Engineer: A phenylalanine in one of the target's loops, set between a tyrosine and a proline, meets both helices of our 63-residue minibinder. The target is a nucleotide-binding universal stress protein of the UspA family, from Pseudomonadaceae.

Target sequence: MLNHLLLPIDLQHPSSWETALPTAISLARQNHARLTLLSVTPNFGTTLVAGYFPKDFAEETRKALHDRLQVFVENHLPADLQSDFLVADGKVWEAILGSADKLGVDLIIMASHKRPKLERMLLGTNAMRVVQQAPQSVMIVRTPR

Starting binder: DEEDFLIRLAYLVRMLQELEEAIEEAKGEERRKLEKAYAPIKKRFKELMREFFEERAREAAEQ

The predicted pose of the binder on its target:
Amino acid sequence: MLNHLLLPIDLQHPSSWETALPTAISLARQNHARLTLLSVTPNFGTTLVAGYFPKDFAEETRKALHDRLQVFVENHLPADLQSDFLVADGKVWEAILGSADKLGVDLIIMASHKRPKLERMLLGTNAMRVVQQAPQSVMIVRTPR
Amino acid sequence: DEEDFLIRLAYLVRMLQELEEAIEEAKGEERRKLEKAYAPIKKRFKELMREFFEERAREAAEQ
């Protein structure tokens, strides 16, 4: 039933994975499933500040995130777990949906975490957008406050 | 280190993009509140980009 799990990770916000990652690891082990971690970089060409970026900035940023996610996987995932990671571009919820589709993911696992006060002014969360639009099953892991 | 800095900048860009989209969809007082939040974040981003370019220039001069 479950063969491939996807867990989006925001390395800048530990609340995005502190509770969700142990849950994902446990489910992957119980089901002998692959666990893929996903981090998302923004599309630097689609913001009002796009003119500030040197031409290789996006590639440098992707490489930096890739390297940090690689170290994260090495340090936080059991060596005997079938695991992978990737970095995608764009809006977070769109990248999650696109990656889940391309990888043939059975379950998307996401933390339900509160961001800083500013983000309460933004309508909708990436998790809610994914729940509303994903054809895959979605698990929302609650993060204690 | 430079990788941490790049990732922090990417986080700010994502916040700016999310605010830009929310502002585009919002009206009235909600929009004004979002615009008030956007300005200081954009200012912080510009400051970080200036620091980034200054550091790159310094490193190039030290080769």

How do they fit together?

Analyst: That residue is the target's Phe53, part of a hydrophobic patch with Val49, Tyr52, Pro54 and Phe57. The binder's first helix also runs past the target's Arg68, Pro42, Val92 and Leu118. All structures here are computed, and every effect on binding is a model's judgement of the predicted interface, with nothing measured. Each step is compared with the reference, the best design so far.

Engineer: What do the binder substitutions L19I, E30Y and M49Y do?

Analyst: The design ranks about the same, so the start remains the reference. Ile19 loses the target's Leu118 and only grazes Leu122, while Tyr30 gains packing and a backbone hydrogen bond at the target's Met121. Tyr49 bonds to the backbone of the target's Tyr52 but gives up Phe53. Gains and losses may cancel.

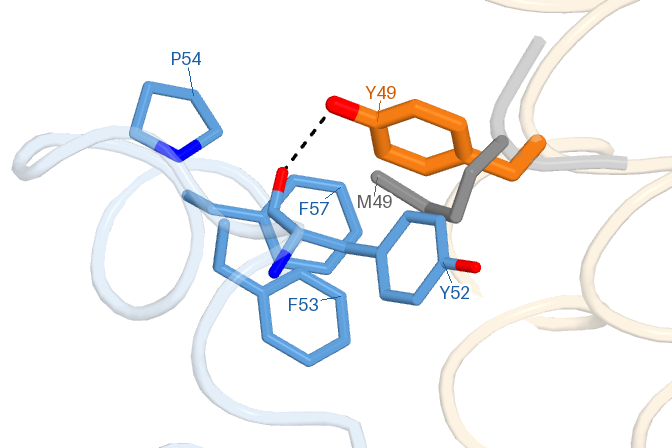
M49Y beside the target's Tyr52, Phe53, Pro54 and Phe57, with the old side chain gray, the new one orange and target residues blue. Here and below, any dashes link polar atoms that lie close in one sampled model; the discussion ignores those that don't recur across predictions.

Engineer: What about E21D?

Analyst: It is expected to make little difference and is not kept. Aspartate is shorter than glutamate but still forms the salt bridge with the target's Lys91, so either length seems to serve.

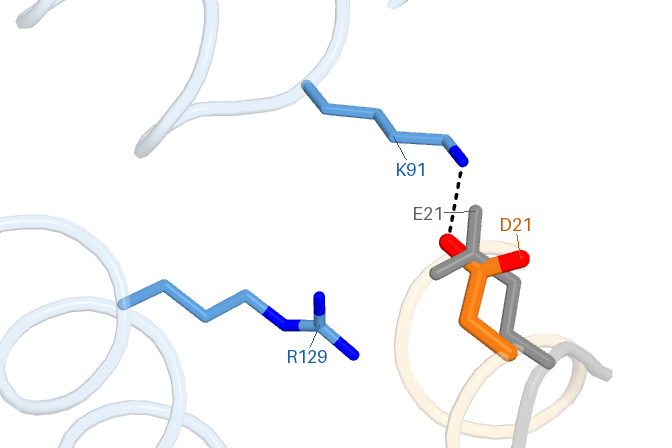
E21D with the target's Lys91 and Arg129.

Engineer: And V13N, L19M and K33Y?

Analyst: That version ranks worse and is dropped. The binder's Val13 packs against the target's Pro42, Phe44 and Phe53, whereas Asn13 keeps only Phe44. Met19 preserves the leucine's contacts, and Tyr33 newly reaches the target's Lys117, Leu118 and Met121. A polar amide in a hydrophobic spot is a plausible cost, though it is not tested alone.

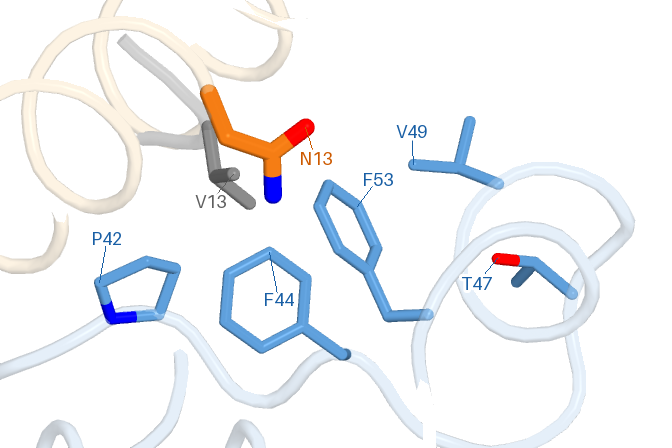
V13N among the target's Pro42, Phe44 and Phe53.

Engineer: How does K33I fare?

Analyst: It is level by the score, and the reference stands. Neither side chain holds a steady contact with the target, so the added hydrophobicity apparently goes unused.

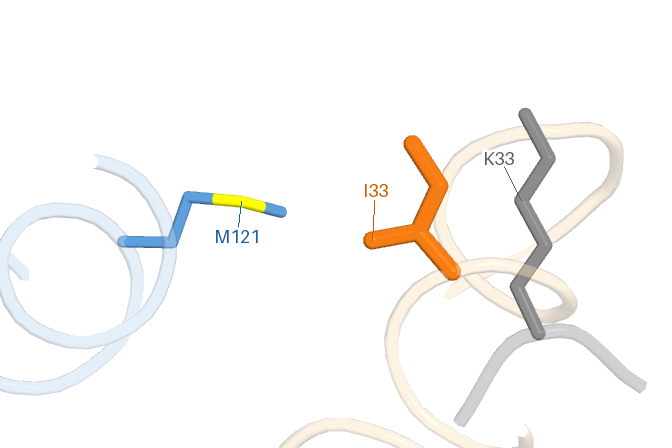
K33I and the target's Met121.

Engineer: Suppose we take Y11D with V13A?

Analyst: By the model, binding is about as likely as before, so neither is kept. Asp11 retains a hydrogen bond to the target's His13, loses the one to Glu119 and sits near the like-charged Asp10. Ala13 still touches the target's Pro42 and Phe44, but not Phe53. The contacts don't explain why these losses are tolerated.

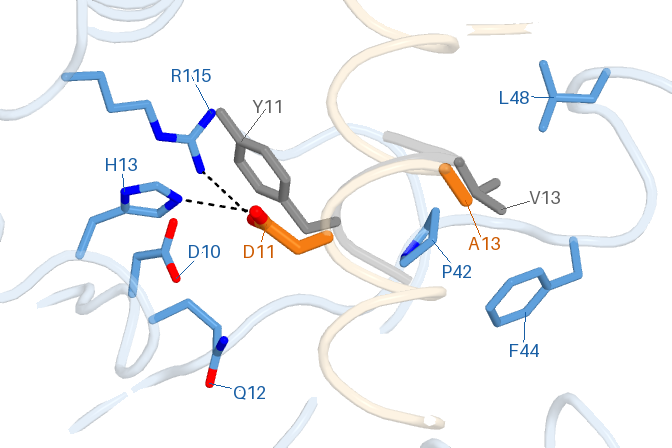
Y11D and V13A with the target's Asp10, His13, Pro42 and Phe44.

Engineer: What happens with R14L and A22L?

Analyst: The pair is expected to help, and both enter the reference. The binder's Arg14 forms a salt bridge with the target's Asp10 and a hydrogen bond to the Val40 backbone. Leu14 trades those for packing on Val40, Thr41 and Pro42, while keeping Val92. Leu22 only brushes the target's Met121, Leu122 and Thr125. Leucine may suit the largely nonpolar surface around position 14 better than a charge does, but the credit belongs to the pair.

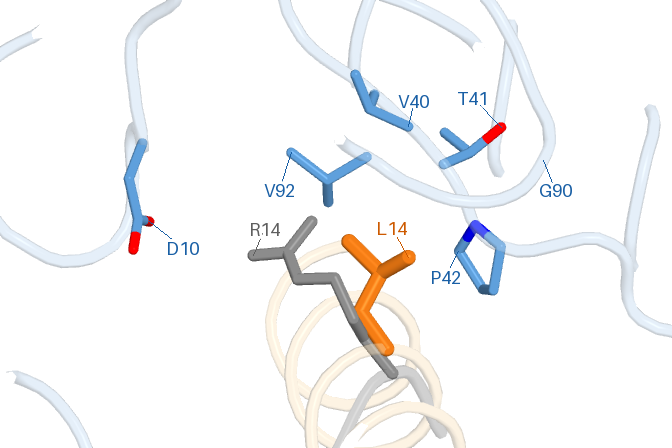
R14L with the target's Asp10, Val40, Thr41, Pro42 and Val92.

Engineer: From there, what does A10K do?

Analyst: The design is much less likely to bind, by the model, and is set aside. Ala10 touches the target's Pro42, and Lys10 extends to Thr41, Thr61 and Leu65 as well. Meanwhile the binder's Leu14 loses the target's Val40. The long, charged chain may sit awkwardly in this particular design, though the contacts give no clear cause.

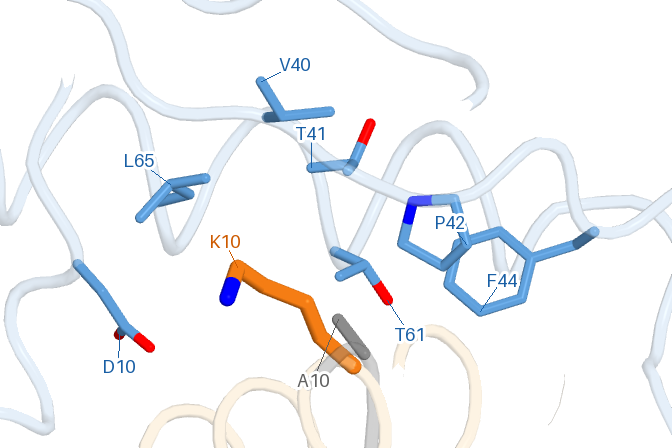
A10K with the target's Thr41, Pro42, Thr61 and Leu65.

Engineer: And F53L, at the binder's own Phe53?

Analyst: It is superior by the score and joins the reference. Leucine packs on the target's Pro54 just as the ring does. Elsewhere, binder residues Val13, Leu16 and Gln17 pick up the target's Thr47, Val49 and Pro42 respectively, while some other contacts fade. The smaller side chain may let the helices settle differently.

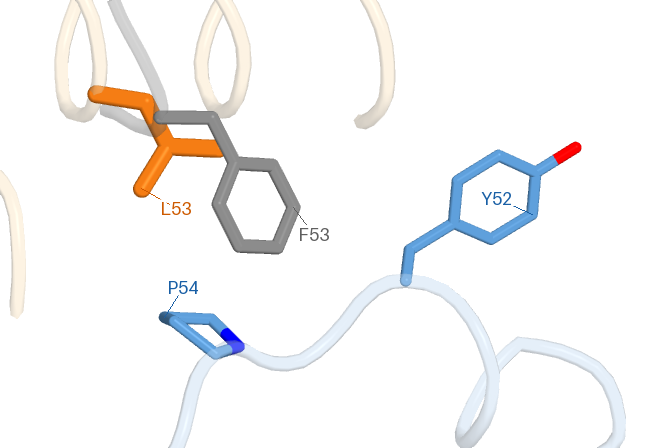
F53L beside the target's Tyr52 and Pro54.

Engineer: What comes of L9F, Y11H and A39E?

Analyst: Together they are expected to hurt, so the reference stays. Phe9 adds the target's Phe53 to its contact with Phe57. His11 hydrogen-bonds to the target's Asp10 and Glu119, and its packing shifts from Asp10 and Gln12 to His13. Position 39 stays clear of the target. Nothing in these contacts accounts for the decline.

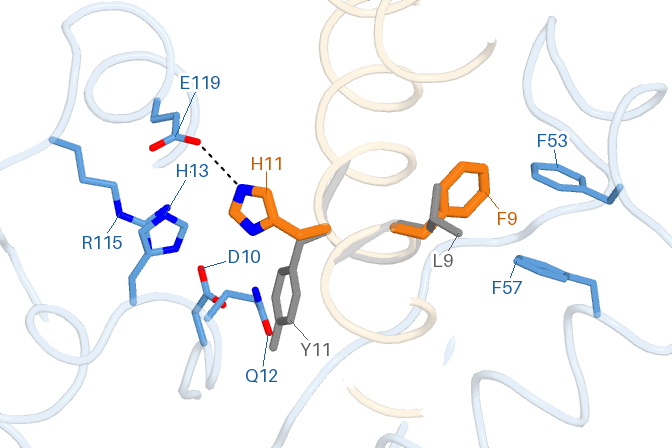
Y11H and L9F with the target's Asp10, His13, Phe53, Phe57 and Glu119.

Engineer: How about L16E, F45H and M49N?

Analyst: The result is inferior by the score and is not kept. Glu16 loses the target's Val49. His45 gives up Val49, Tyr52 and Phe53 for a faint touch on Leu48, and Asn49 lets go of Phe53, Pro54 and Phe57. Each substitution puts a polar group where a nonpolar one covers the hydrophobic patch, which probably explains the combined loss.

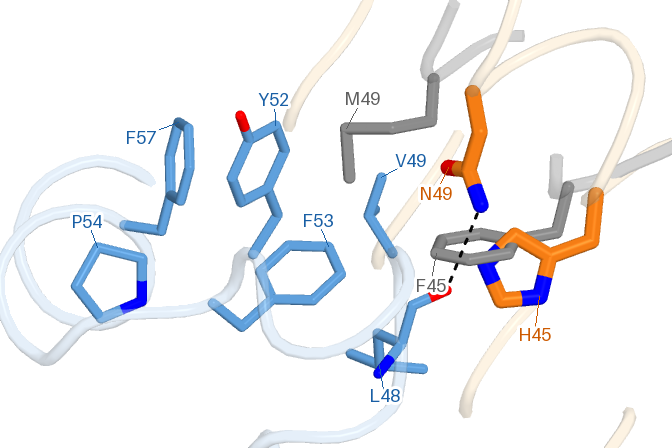
M49N and F45H with the target's Val49, Tyr52, Phe53, Pro54 and Phe57.

Engineer: What about A10K, Y11H and E21L together?

Analyst: This design is more likely to bind, by the model, and becomes the reference. Lys10 packs on the target's Thr41, Pro42 and Thr61, this time without Leu65. His11 lies against the target's Gln12 and His13 and hydrogen-bonds to Glu119. Leu21 gives up salt bridges to the target's Lys91 and Arg129 but still packs on Lys91, presumably along its hydrocarbon stem. The binder's Glu18 also gains packing and a backbone hydrogen bond at the target's Val92. Since A10K and Y11H both appear in earlier losing designs, their effect seems to depend on context, and E21L is never tested alone.

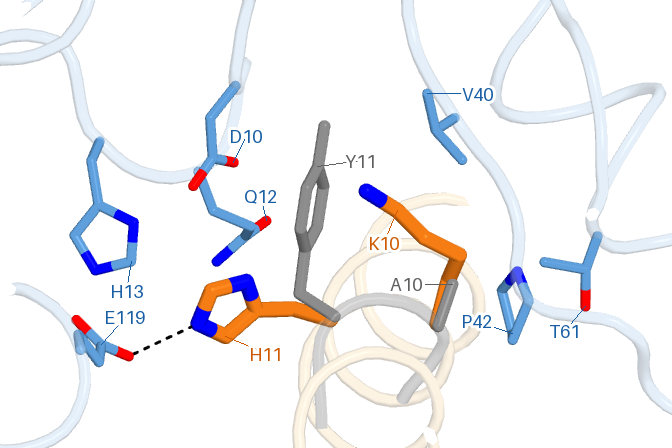
Y11H and A10K with the target's Gln12, His13, Pro42, Thr61 and Glu119.

Engineer: Where do I7Y, M49Y and R56K leave us?

Analyst: The design ranks far worse and is discarded. Tyr7 keeps the target's Leu65, reaches Arg68 and bonds to the Ala64 backbone, but the binder's Asp1 loses its salt bridge to Arg68. Tyr49 keeps the target's Phe53 while trading Pro54 and Phe57 for Tyr52. Lys56 preserves the salt bridge with the target's Glu60. M49Y is also part of an earlier neutral step, so one suspect is the bulky Tyr7 displacing the start of the helix.

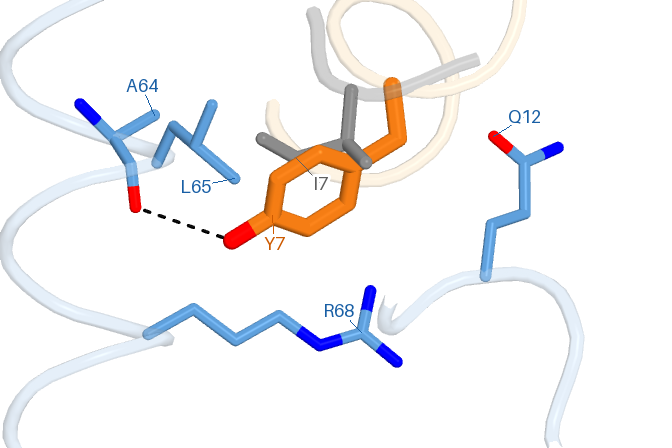
I7Y with the target's Ala64, Leu65 and Arg68.

Engineer: And L9F, K10F and L14I?

Analyst: They are expected to hurt badly, and none is retained. Phe9 keeps the target's Phe57, Phe10 adds Leu65 and Ile14 adds Thr41. However, the binder's Asp1, Met15 and Glu18 lose their links to the target's Arg68, Leu118 and Val92 backbone respectively. New rings and a beta-branched residue may shift the helix, costing contacts along its length.

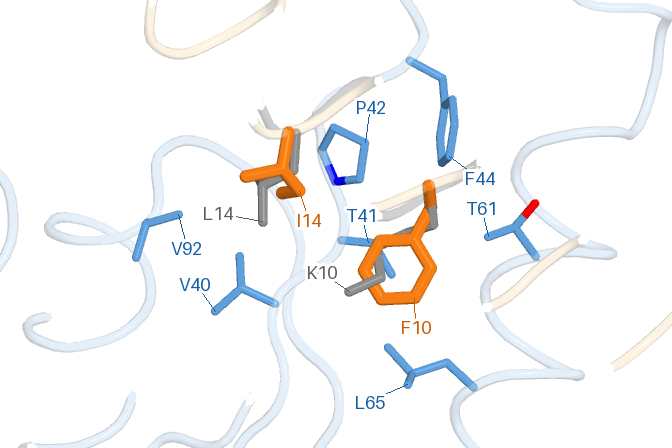
K10F and L14I with the target's Thr41, Pro42, Thr61, Leu65 and Val92.

Engineer: What do L6A, L14I and M49F give?

Analyst: A design far inferior by the score, so the reference holds. The model cannot place this binder reliably, leaving no new contacts to read. In the reference, Leu6 covers the target's Phe57, Glu60 and Ala64, Leu14 covers Pro42 and Val92, and Met49 covers Phe53, Pro54 and Phe57. Altering these supports at once may be too much.

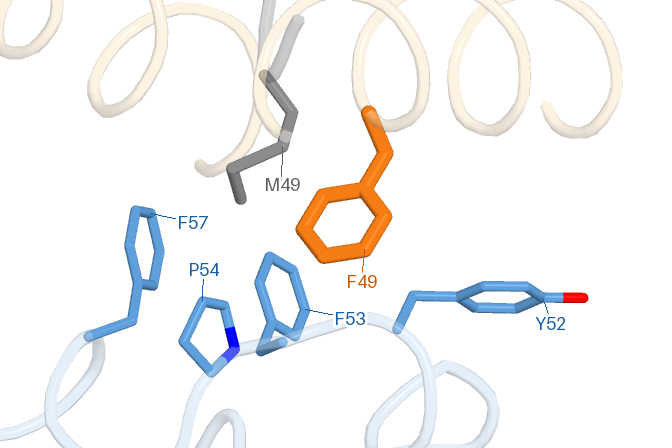
M49F with the target's Tyr52, Phe53, Pro54 and Phe57.

Engineer: How do Q17K, L22Y and F45M turn out?

Analyst: By the model, this version is far less likely to bind, and it is dropped. Its position on the target is too uncertain to describe. In the reference, Gln17 touches the target's Pro42 and hydrogen-bonds to the Asn43 and Gly90 backbones, a role lysine may fill poorly because its side chain cannot accept hydrogen bonds. Leu22 rests on the target's Met121, and Phe45 on Val49, Tyr52 and Phe53. Any of the substitutions could be responsible.

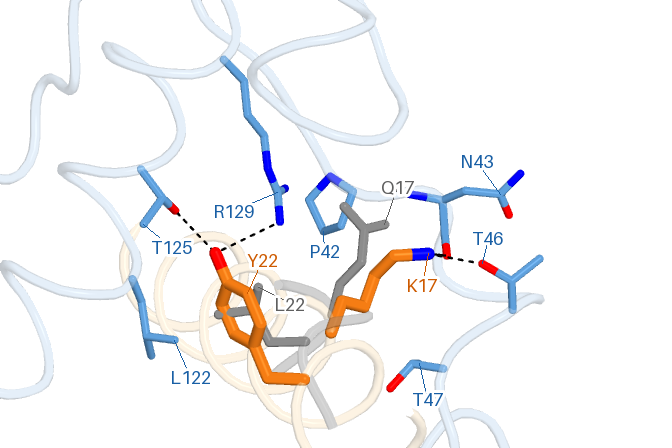
Q17K and L22Y with the target's Pro42, Asn43, Leu122 and Thr125.

Engineer: What about D4Y, H11A and L14F?

Analyst: They rank far worse and are not kept. Asp4 grazes the target's Arg68, while Tyr4 finds no steady partner. Ala11 loses the target's His13 and the Glu119 hydrogen bond. Phe14 adds the target's Val40 and Thr41, but the binder's Gln17 slips from Pro42 and Gly90 toward Thr46 and Thr47. The ring may crowd its neighbours, though the effects cannot be separated.

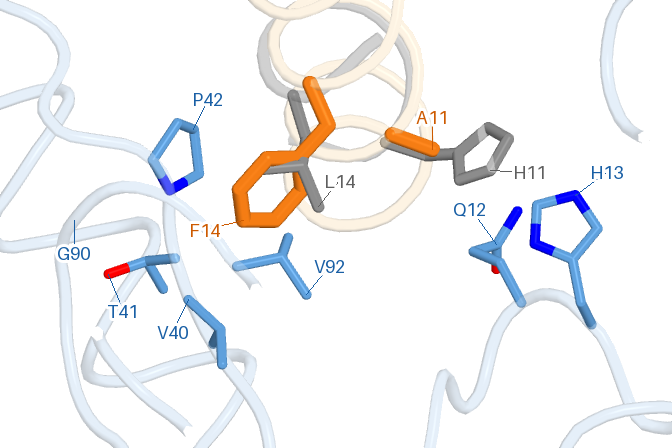
L14F and H11A with the target's Gln12, His13, Val40, Pro42 and Val92.

Engineer: Which design is best overall?

Analyst: The one carrying A10K, Y11H, R14L, E21L, A22L and F53L. It ranks far better than the start, and its predicted interface is confident.

Final binder: DEEDFLIRLKHLVLMLQELELLIEEAKGEERRKLEKAYAPIKKRFKELMREFLEERAREAAEQ

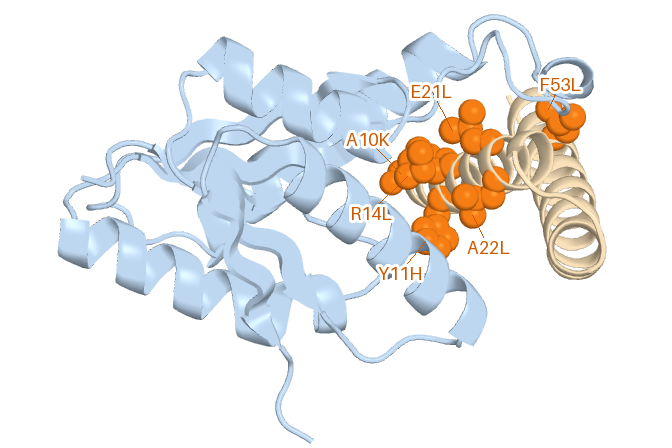
The final complex, with the target pale blue, the binder pale orange and side chains that differ from the start as orange spheres.

Engineer: So what does this target want from a binder?

Analyst: The predictions favor nonpolar cover for the target's patch from Val49 to Phe57, supplied by binder residues Leu6, Leu9, Leu16, Phe45, Met49 and Leu53. Of the kept substitutions, only F53L is shown to help alone. They also favor a small nonpolar residue at binder position 13 and leucine at 14, both against the target's Pro42, with Met15 and Leu19 on the target's Leu118.

Polar contacts in the best design pair the binder's His11 with Glu119, Gln17 and Glu18 with the target's backbone, Asp1 and Glu3 with Arg68, and Arg56 with Glu60. The starting salt bridges at binder positions 14 and 21 appear dispensable, and Lys10 is favored only in combination.

The predictions argue against polar replacements at binder positions 13, 16, 45 and 49, aromatic rings at 7, 9, 10 and 14, and isoleucine at 14, although all of that evidence comes from combined substitutions.